# Substitutions in a nanobody against a bacterial radical SAM domain-containing protein

The target was a radical SAM domain-containing protein from Bacteria: MTYPNNILYKVTKPARYTGGEWNSIIKDWDRTAIKIALCYPDLYEIGMSNMALPILYDLLNSQPDVLAERVYAPWTDMEAAMRTAGIPLLSLESKHRLKDFDIIGFSLDYELTYTNVLNILDLAQIPVLSSERNDSHPLVIAGGSCCLNPEPMSDFIDFFVIGDGEEVLLELLDSFRDCKGKKAPKKELLRQVATIPGIYVPSLYRVEYQLMV

The starting nanobody, numbered sequentially rather than by an antibody scheme: EVQLVESGGGLVKPGGSLRLSCAASGFTDSNYLMAWFRQAPGKEREFVSAIRRRGFTRYADSVKGRFTISRDNAKNSLYLQMNSLRAEDTAVYYCAAGDRRAYSSPTPDTYKYWGQGTLVTVSS

Predicted structure:
């Protein structure tokens, strides 16, 4: 899939959306078992200055069975054009729909980007509420410094990665490999990853975590 | 220089138990992926179990529920508790270690360092 030229001609900085950077990692979509969209919920220019994202991008793509592609929030002109044309948000490298990925991972570094997370999910045509997603949808996860306080986003994120993201991510991938090989349902994966130190699964704690109101 | 030395192999009856040990030395970073593999006569080396520094474990389906992998990071030691042993568990057992970023793969290619092996025989 690709963005039509008539959309790209209408936007102020189309290079935000084309990909093809010299240091991009291109993997064969059909020959990778696990597909991860790394979402930085801000503009391309802002995300490209982030120092943590390249580390995760390299780590994930170093795995032979993993394809990791980047996603940034579109500017308002591109967003409007996409909504008018009915075109979903696409990954930067291969231009696949985000809903074709296994995992959508958000980097949450500051709270001002929380509405961008919801907007990305909506533009990707993925149910915004975690409770409305099923086995046909990607897992939607989040990491970054804001995940020390996960509750503002807990209705939208399937689970949070808190603390040492590299080690937790390696353990998460092992769990995902096991569940995918068994064709296990999403609920089984959530129960397995909840045992990993540094993973918080809100849906498993709602009975025990009720606020007294 | 990295070295891995297995011990604890021996002869045991079906239904019996053994505990294998692997002493690791020469690592400058204790955050290694560690694993047990085994090789029966005439067969390819096969995955048994792996453990990451934080204690996350994987098991081959054939040993799940019977074998328990563990590690002591302070001693740089890896263990395999083998219970309910069967004749098909007869093999040379190898300790292996790979880079912390390595895929905890059932294939040997992931693992850089290997021990010499310790023989386990399960027989009446």
């Amino acid at each position: 899939m690709t963005y039509p030229n008539n959309i790209l001609y209408k936007v102020t900085k189309p290079a935000r959306y084309t990909g093809g950077e010299w240091n991009s990692i291109i993997k064969d979509w059909d020959r990778t078992a696990i597909k991860i969209a790394l979402c930085y919920p801000d503009l391309y220019e802002i995300g490209m200055s982030n120092m943590a994202l390249p580390i995760l991008y390299d780590l994930l793509n170093s795995q032979p069975d993993v394809l990791a592609e980047r996603v940034y929030a579109p500017w308002t002109d591109m967003e409007a054009a996409m909504r008018t044309a009915g075109i979903p948000l696409l990954s930067l490298e291969s231009k696949h729909r985000l809903k074709d990925f296994d995992i959508i991972g958000f980097s949450l570094d500051y709270e001002l980007t929380y509405t961008n997370v919801l907007n990305i999910l909506d533009l990707a045509q993925i149910p915004v509420l975690s409770s409305e997603r099923n086995d046909s949808h990607p897992l939607v996860i989040a990491g970054g410094s804001c995940c020390l306080n996960p509750e503002p986003m807990s209705d939208f994120i399937d689970f949070f990665v808190i603390g040492d993201g590299e080690e937790v991510l390696l353990e998460l991938l092992d769990s995902f490999r096991d569940c995918k090989g068994k064709k296990a349902p999403k609920k089984e994966l959530l129960r397995q990853v909840a045992t990993i130190p540094g993973i918080y699964v809100p849906s498993l704690y709602r009975v025990e975590y009720q606020l007294m109101v | 220089e990295v070295q891995l030395v297995e011990s604890g192999g021996g002869l045991v009856k079906p239904g019996g138990s053994l505990r294998l040990s692997c002493a690791a030395s020469g690592f400058t970073d204790s955050n290694y992926l560690m694993a047990w593999f085994r090789q029966a006569p005439g067969k390819e080396r096969e995955f048994v179990s792996a453990i990451r520094r934080r204690g996350f474990t994987r098991y081959a389906d054939s040993v799940k529920g019977r074998f328990t992998i563990s590690r002591d990071n302070a001693k740089n030691s890896l263990y395999l508790q083998m219970n309910s042993l069967r004749a098909e568990d007869t093999a040379v057992y190898y300790c292996a270690a790979g880079d912390r970023r390595a895929y905890s793969s059932p294939t040997p290619d992931t693992y850089k360092y290997w021990g010499q092996g310790t023989l386990v025989t399960v027989s009446s």

All structures and binding outcomes here were computed, not measured.

1. The CDR3 substitution Y103W was predicted to bind far worse than the starting design. The binder's tyrosine had rested against target residues D65 and R177, but with tryptophan the nanobody could not be placed reliably on the target. The larger ring may have been hard to accommodate, although there were no trustworthy new contacts to confirm this. The starting design remained the current lead.

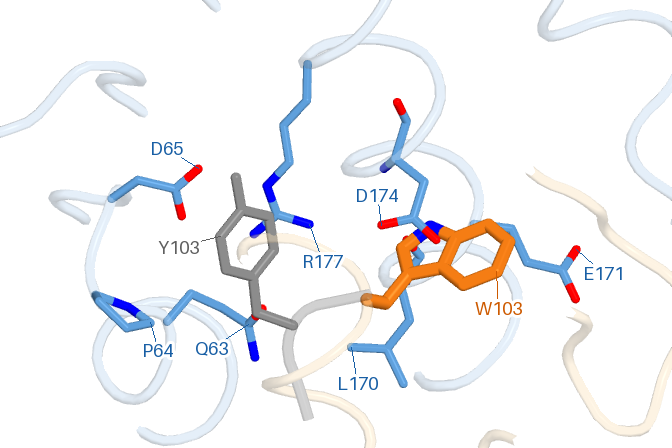
Y103W overlaid on the earlier pose near target D65, D174 and R177, with the old side chain gray, the new one orange and target residues blue. The close-ups each come from a single predicted structure, whose polar contacts are dashed; the text counts only contacts that most of the models share.

2. Predicted binding was also far worse for R52H/Y103Q. In the current lead, R52 of CDR2 lay against target L170 and formed a salt bridge with D174. Histidine is shorter and usually uncharged, making it a poor substitute in such a bridge, while glutamine removed the ring beside target D65 and R177. No dependable model of the complex emerged, and the loss could not be assigned to either substitution alone.

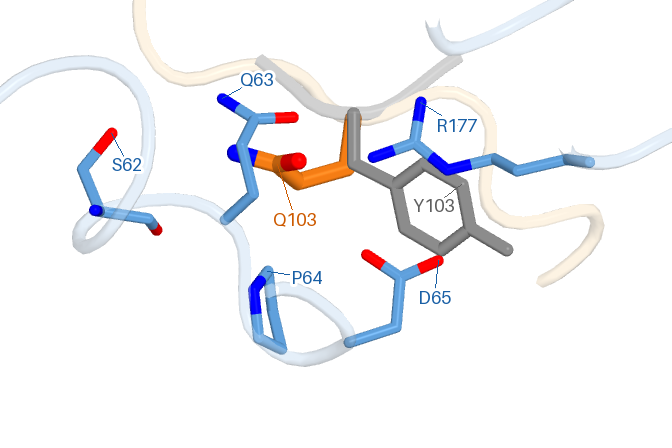
Y103Q superimposed on the earlier pose beside target P64, D65 and R177.

3. The pair N31H/Y103E was predicted to bind far worse than the current lead. Binder N31, in CDR1, had only grazed target E167, whereas Y103 had lain against D65 and R177. A glutamate could in principle pair with that arginine or be repelled by the aspartate, but the binding arrangement was too uncertain to show either effect.

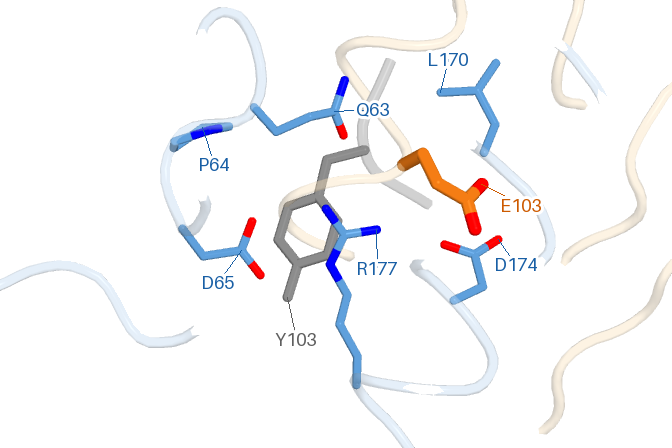
Y103E laid onto the earlier pose among target D65, D174 and R177.

4. With F56P/Y103W, the nanobody was again expected to bind far worse. The CDR2 phenylalanine had covered target E171, D174, S175 and I196, and the variant had no credible placement. Proline removes the aromatic ring and restricts the backbone, which might disturb the loop. However, Y103W had caused a large loss by itself, so this result said little about the proline.

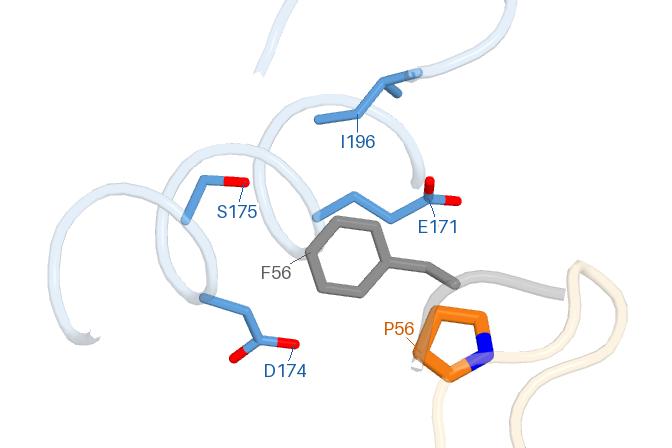
F56P with target E171, D174, S175 and I196.

5. Y103F gave a variant predicted to bind far worse. It removed only the hydroxyl group from the binder ring that met target D65 and R177, yet the nanobody no longer had a well-defined position. A polar tip might suit those charged neighbors, but the tyrosine had shown no hydrogen bond to the target, and the contacts did not explain so large an effect.

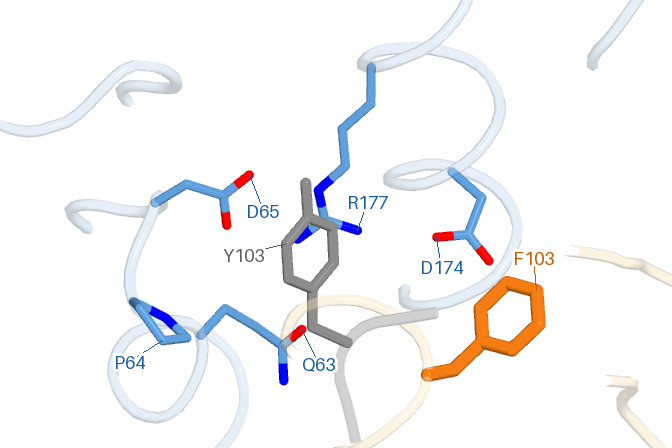
Y103F beside target P64, D65, D174 and R177.

6. In CDR2, R58G was computed to make binding far worse. The binder's arginine had touched target D174 and formed a salt bridge with D178. Glycine has no side chain to do either, and the variant yielded no reliable complex. Glycine also makes a backbone more flexible, so the cause could have been a loosening of CDR2 rather than the missing charge.

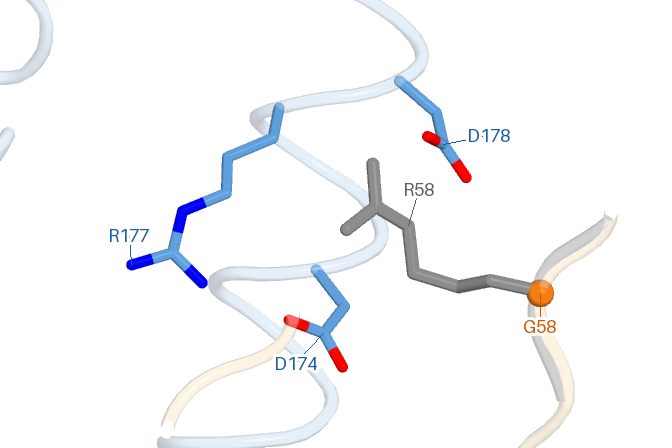
R58G overlaid on the earlier pose near target D174, R177 and D178.

7. F56S left predicted binding about the same, and the current lead was kept. Where phenylalanine had spanned target E171, D174, S175 and I196, the small serine reached only E171. The salt bridge from binder R58 to target D178 also disappeared. Apparently neither the ring nor that bridge was essential, which suggested that R58G had cost something besides its pairing with D178.

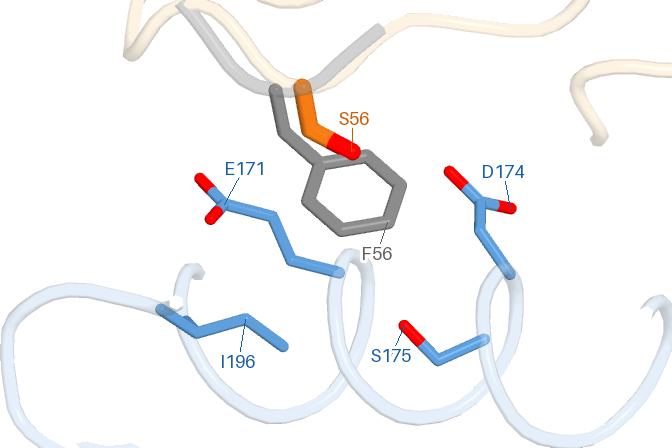
F56S facing target E171, D174, S175 and I196.

8. The Y103D variant was predicted to bind about as well as the current lead and was not carried forward. Aspartate kept the contact with target R177 and added a salt bridge to it, but also sat near the like charges of D65 and D174. Elsewhere, binder R100 lost its bridge to target E167. The gains and penalties may have roughly cancelled.

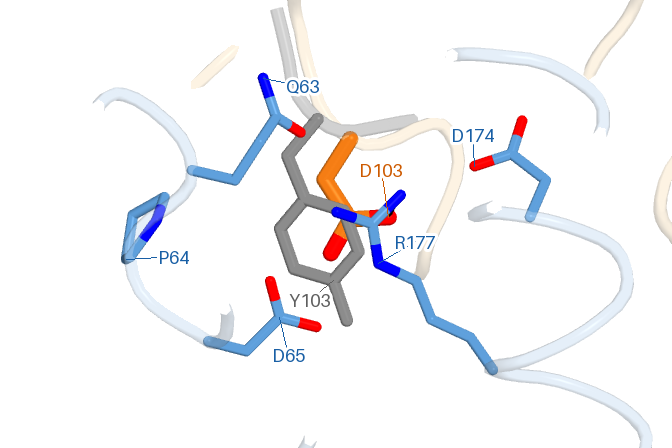
Y103D among target D65, D174 and R177.

9. Y103P/T107D, both in CDR3, was predicted to bind better and became the current lead. Proline stayed against target R177 and met P64 in place of D65, while binder position 107 made no consistent target contact before or after. Binder S104 now hydrogen-bonded to target D174 through its backbone instead of its side chain. Proline may have held the loop in a favorable shape, but neither substitution was tested alone, so the gain belonged to the pair.

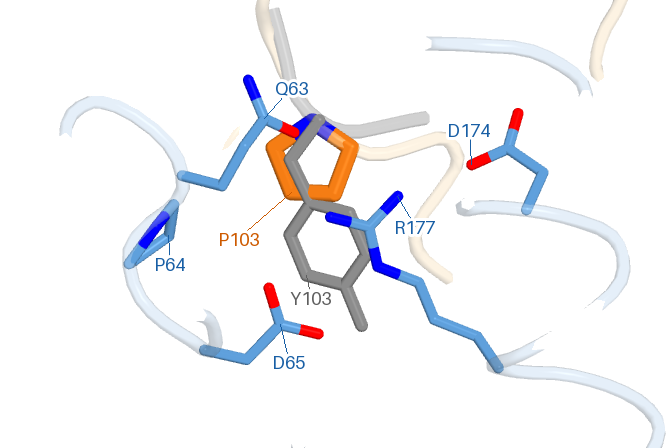
Y103P with target P64, D65, D174 and R177.

10. Introducing R52L made predicted binding far worse. The binder's arginine had combined contact with target L170 and a salt bridge to D174, despite lying near the positive R177. Leucine could offer a nonpolar surface to L170 but no charge to D174, and the variant could not be positioned with confidence. The bridge therefore seemed worth more than relief from the nearby like charge.

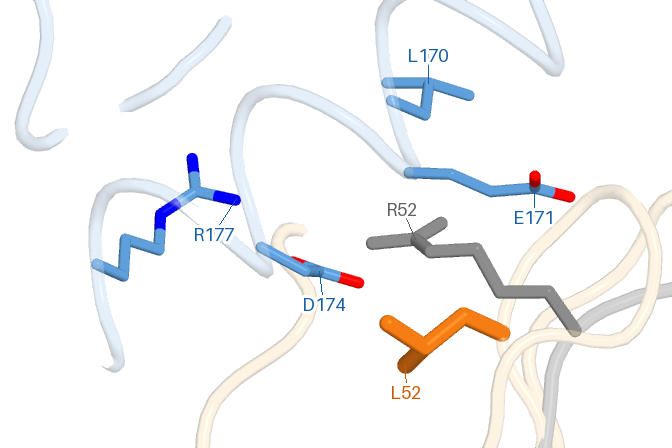
R52L superimposed on the earlier pose beside target L170, D174 and R177.

11. For F56R, predicted binding was essentially unchanged, and the current lead kept its phenylalanine. Arginine preserved contact with target E171 and I196 and made hydrogen bonds to S175, T195 and the backbone of Q192. Meanwhile, binder R54 lost its close packing with target E171, as did binder P103 with target P64. The added hydrogen bonds brought no net benefit, perhaps because polar groups must give up bonds to water to form them.

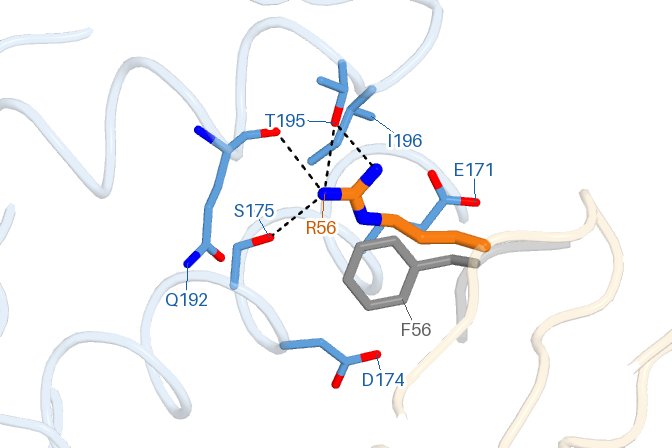
F56R among target E171, S175, Q192, T195 and I196.

12. R54W/P103Y was expected to bind far worse than the current lead. Binder R54, in CDR2, had lain along target E167, E171 and P197, forming a salt bridge with E171 and a hydrogen bond to the backbone of P197. Binder P103 had touched target P64 and R177. The variant gave no trustworthy arrangement. Loss of the arginine's charge was a plausible cause, although the return to tyrosine prevented a clean attribution.

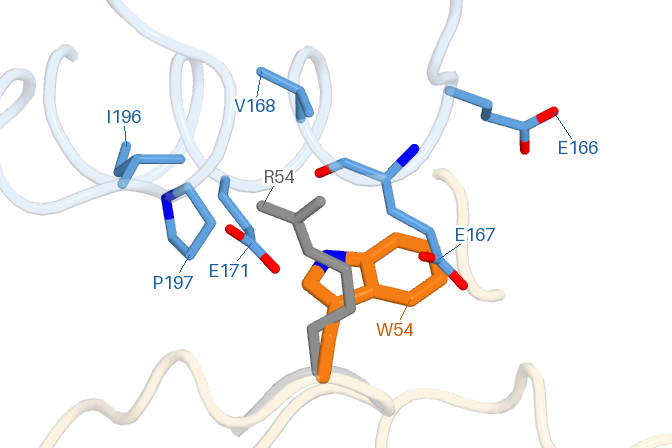
R54W laid onto the earlier pose near target E167, E171 and P197.

13. The combination R100Y/P103Y was predicted to bind about the same and was not adopted. Binder Y100 replaced the arginine's salt bridge to target E166 with a hydrogen bond and leaned against E166 and L170. The restored Y103 met target P64, D65 and R177, and its backbone hydrogen-bonded to R177, while binder S104 lost its backbone bond to target D174. CDR3 appeared to have exchanged one workable set of contacts for another.

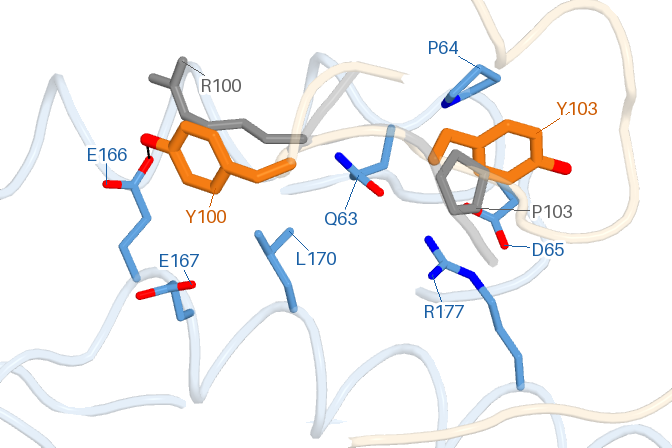
R100Y and P103Y with target P64, D65, E166, L170 and R177.

14. R52Y produced a nanobody predicted to bind far worse. Tyrosine offers a broad surface and a hydrogen-bond donor, but cannot reproduce the arginine's salt bridge to target D174, and no convincing complex was obtained. Together with the leucine variant, this suggested that binder position 52 needed a positive charge with enough reach to meet the aspartate.

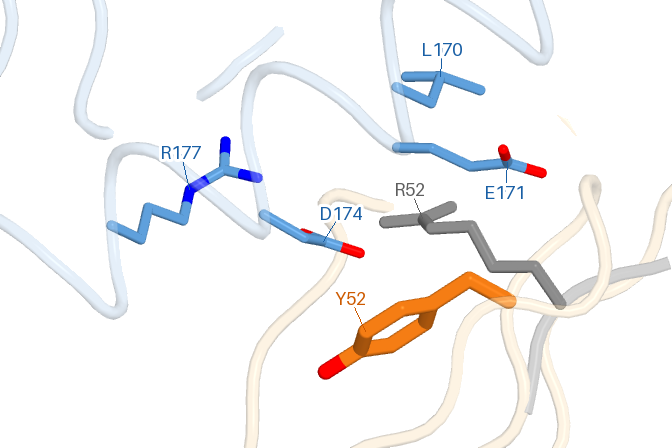
R52Y overlaid on the earlier pose beside target L170, D174 and R177.

15. When R54K was introduced, predicted binding was far worse. Lysine kept the positive charge but touched only target E167, losing the salt bridge to E171, the hydrogen bond to the P197 backbone and the packing against both. Arginine's flat guanidinium group can donate hydrogen bonds in several directions, and the shorter lysine probably could not span the same partners.

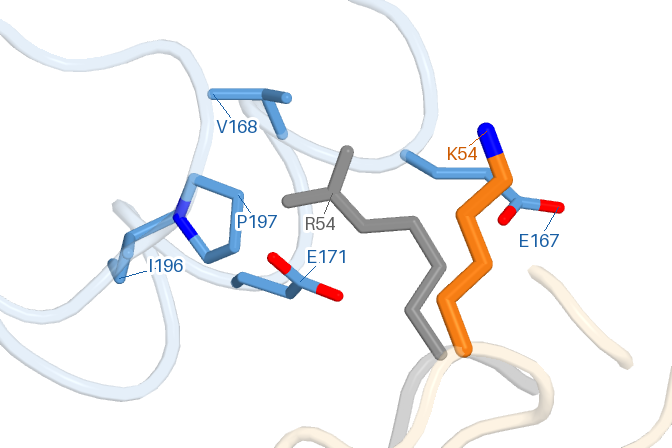
R54K near target E167, E171 and P197.

16. R54Y, too, was predicted to bind far worse. Tyrosine still lay against target E167, E171 and P197, and its backbone hydrogen-bonded to E171, but the salt bridge and the bond to P197 were gone. Neighboring contacts shifted as well: binder F56 left target I196 and reached D178, while binder R58 lost its bridge to D178. Filling the space was evidently no substitute for arginine's polar interactions.

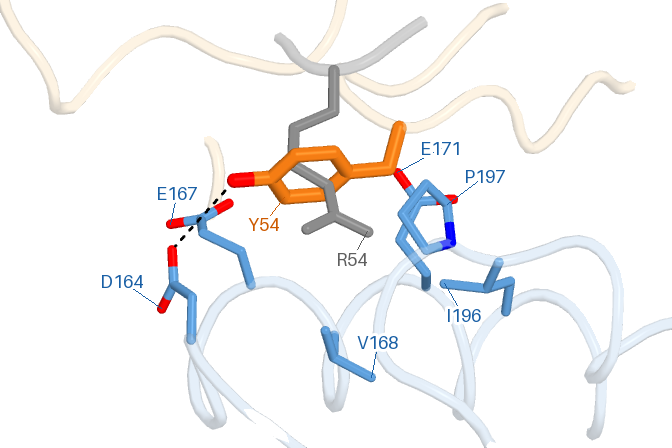
R54Y beside target E167, E171, I196 and P197.

17. The CDR3 substitution S104L was predicted to bind better and was carried into the current lead. Leucine retained the hydrogen bond to target D174, which came from the binder's backbone and did not require serine. Binder R58 lost its bridge to target D178, and binder P103 lost contact with target P64. These changes did not explain the gain, although an effect on loop shape was possible.

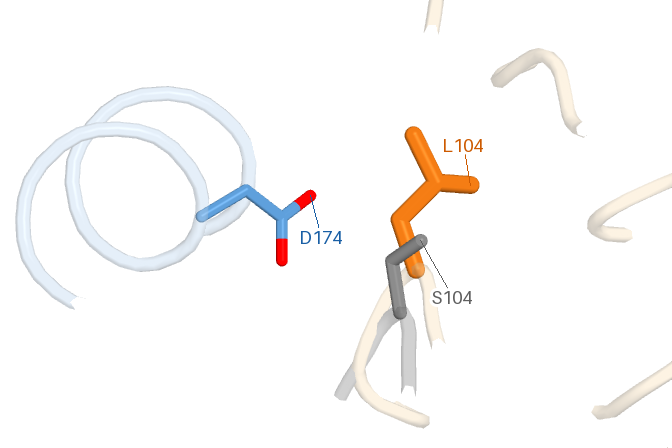
S104L with target D174.

18. With D29F in CDR1, the nanobody was predicted to bind better, and this variant became the current lead. Neither side chain made a persistent target contact. Elsewhere, binder R100 gained a salt bridge to target E167, binder R53 exchanged its bridge to E167 for simple packing, and binder R54 lost its packing against target E171 while keeping that salt bridge. The benefit was presumably indirect, perhaps from altered loop positions or from removing a negative charge from a binder facing an acidic surface.

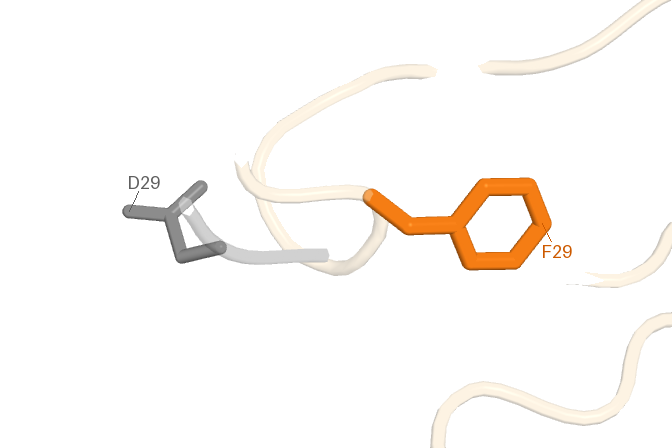
D29F with the old binder laid onto the new pose and no target residue near enough to be drawn.

The best design overall carried D29F/Y103P/S104L/T107D. It was predicted to bind far better than the starting nanobody, with a confidently modelled interface.

Its sequence was: EVQLVESGGGLVKPGGSLRLSCAASGFTFSNYLMAWFRQAPGKEREFVSAIRRRGFTRYADSVKGRFTISRDNAKNSLYLQMNSLRAEDTAVYYCAAGDRRAPLSPDPDTYKYWGQGTLVTVSS

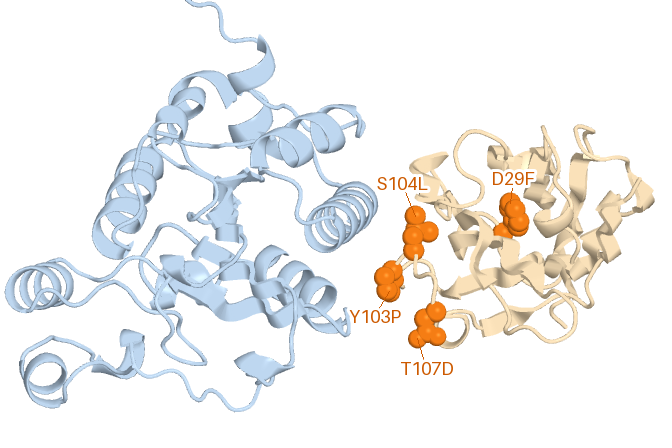
The whole final complex, with the target pale blue, the binder pale orange and the side chains that differ from the start shown as orange spheres.

The predictions favored a binder that presented arginines to the target's acidic helical surface at E166, E167, E171 and D174. The clearest preferences were for binder R52, paired with target D174, and binder R54, which linked target E171 and the P197 backbone. In CDR3, R100 bridged to target E166 and E167, while R101, which was never varied, engaged target L59, Q63 and E166. Binder position 56 was more permissive, accepting phenylalanine, serine or arginine.

Around these contacts, the predictions favored a binder with proline at 103 together with aspartate at 107, leucine at 104 with its backbone bonded to target D174, and phenylalanine at 29, outside the direct interface. The substitutions to avoid were uncharged replacements for R52, lysine or aromatic residues at 54, glycine at 58, and phenylalanine or tryptophan at 103. Chemical resemblance was an unreliable guide to predicted binding, since keeping the charge at 54 or the ring at 103 was not enough to preserve it.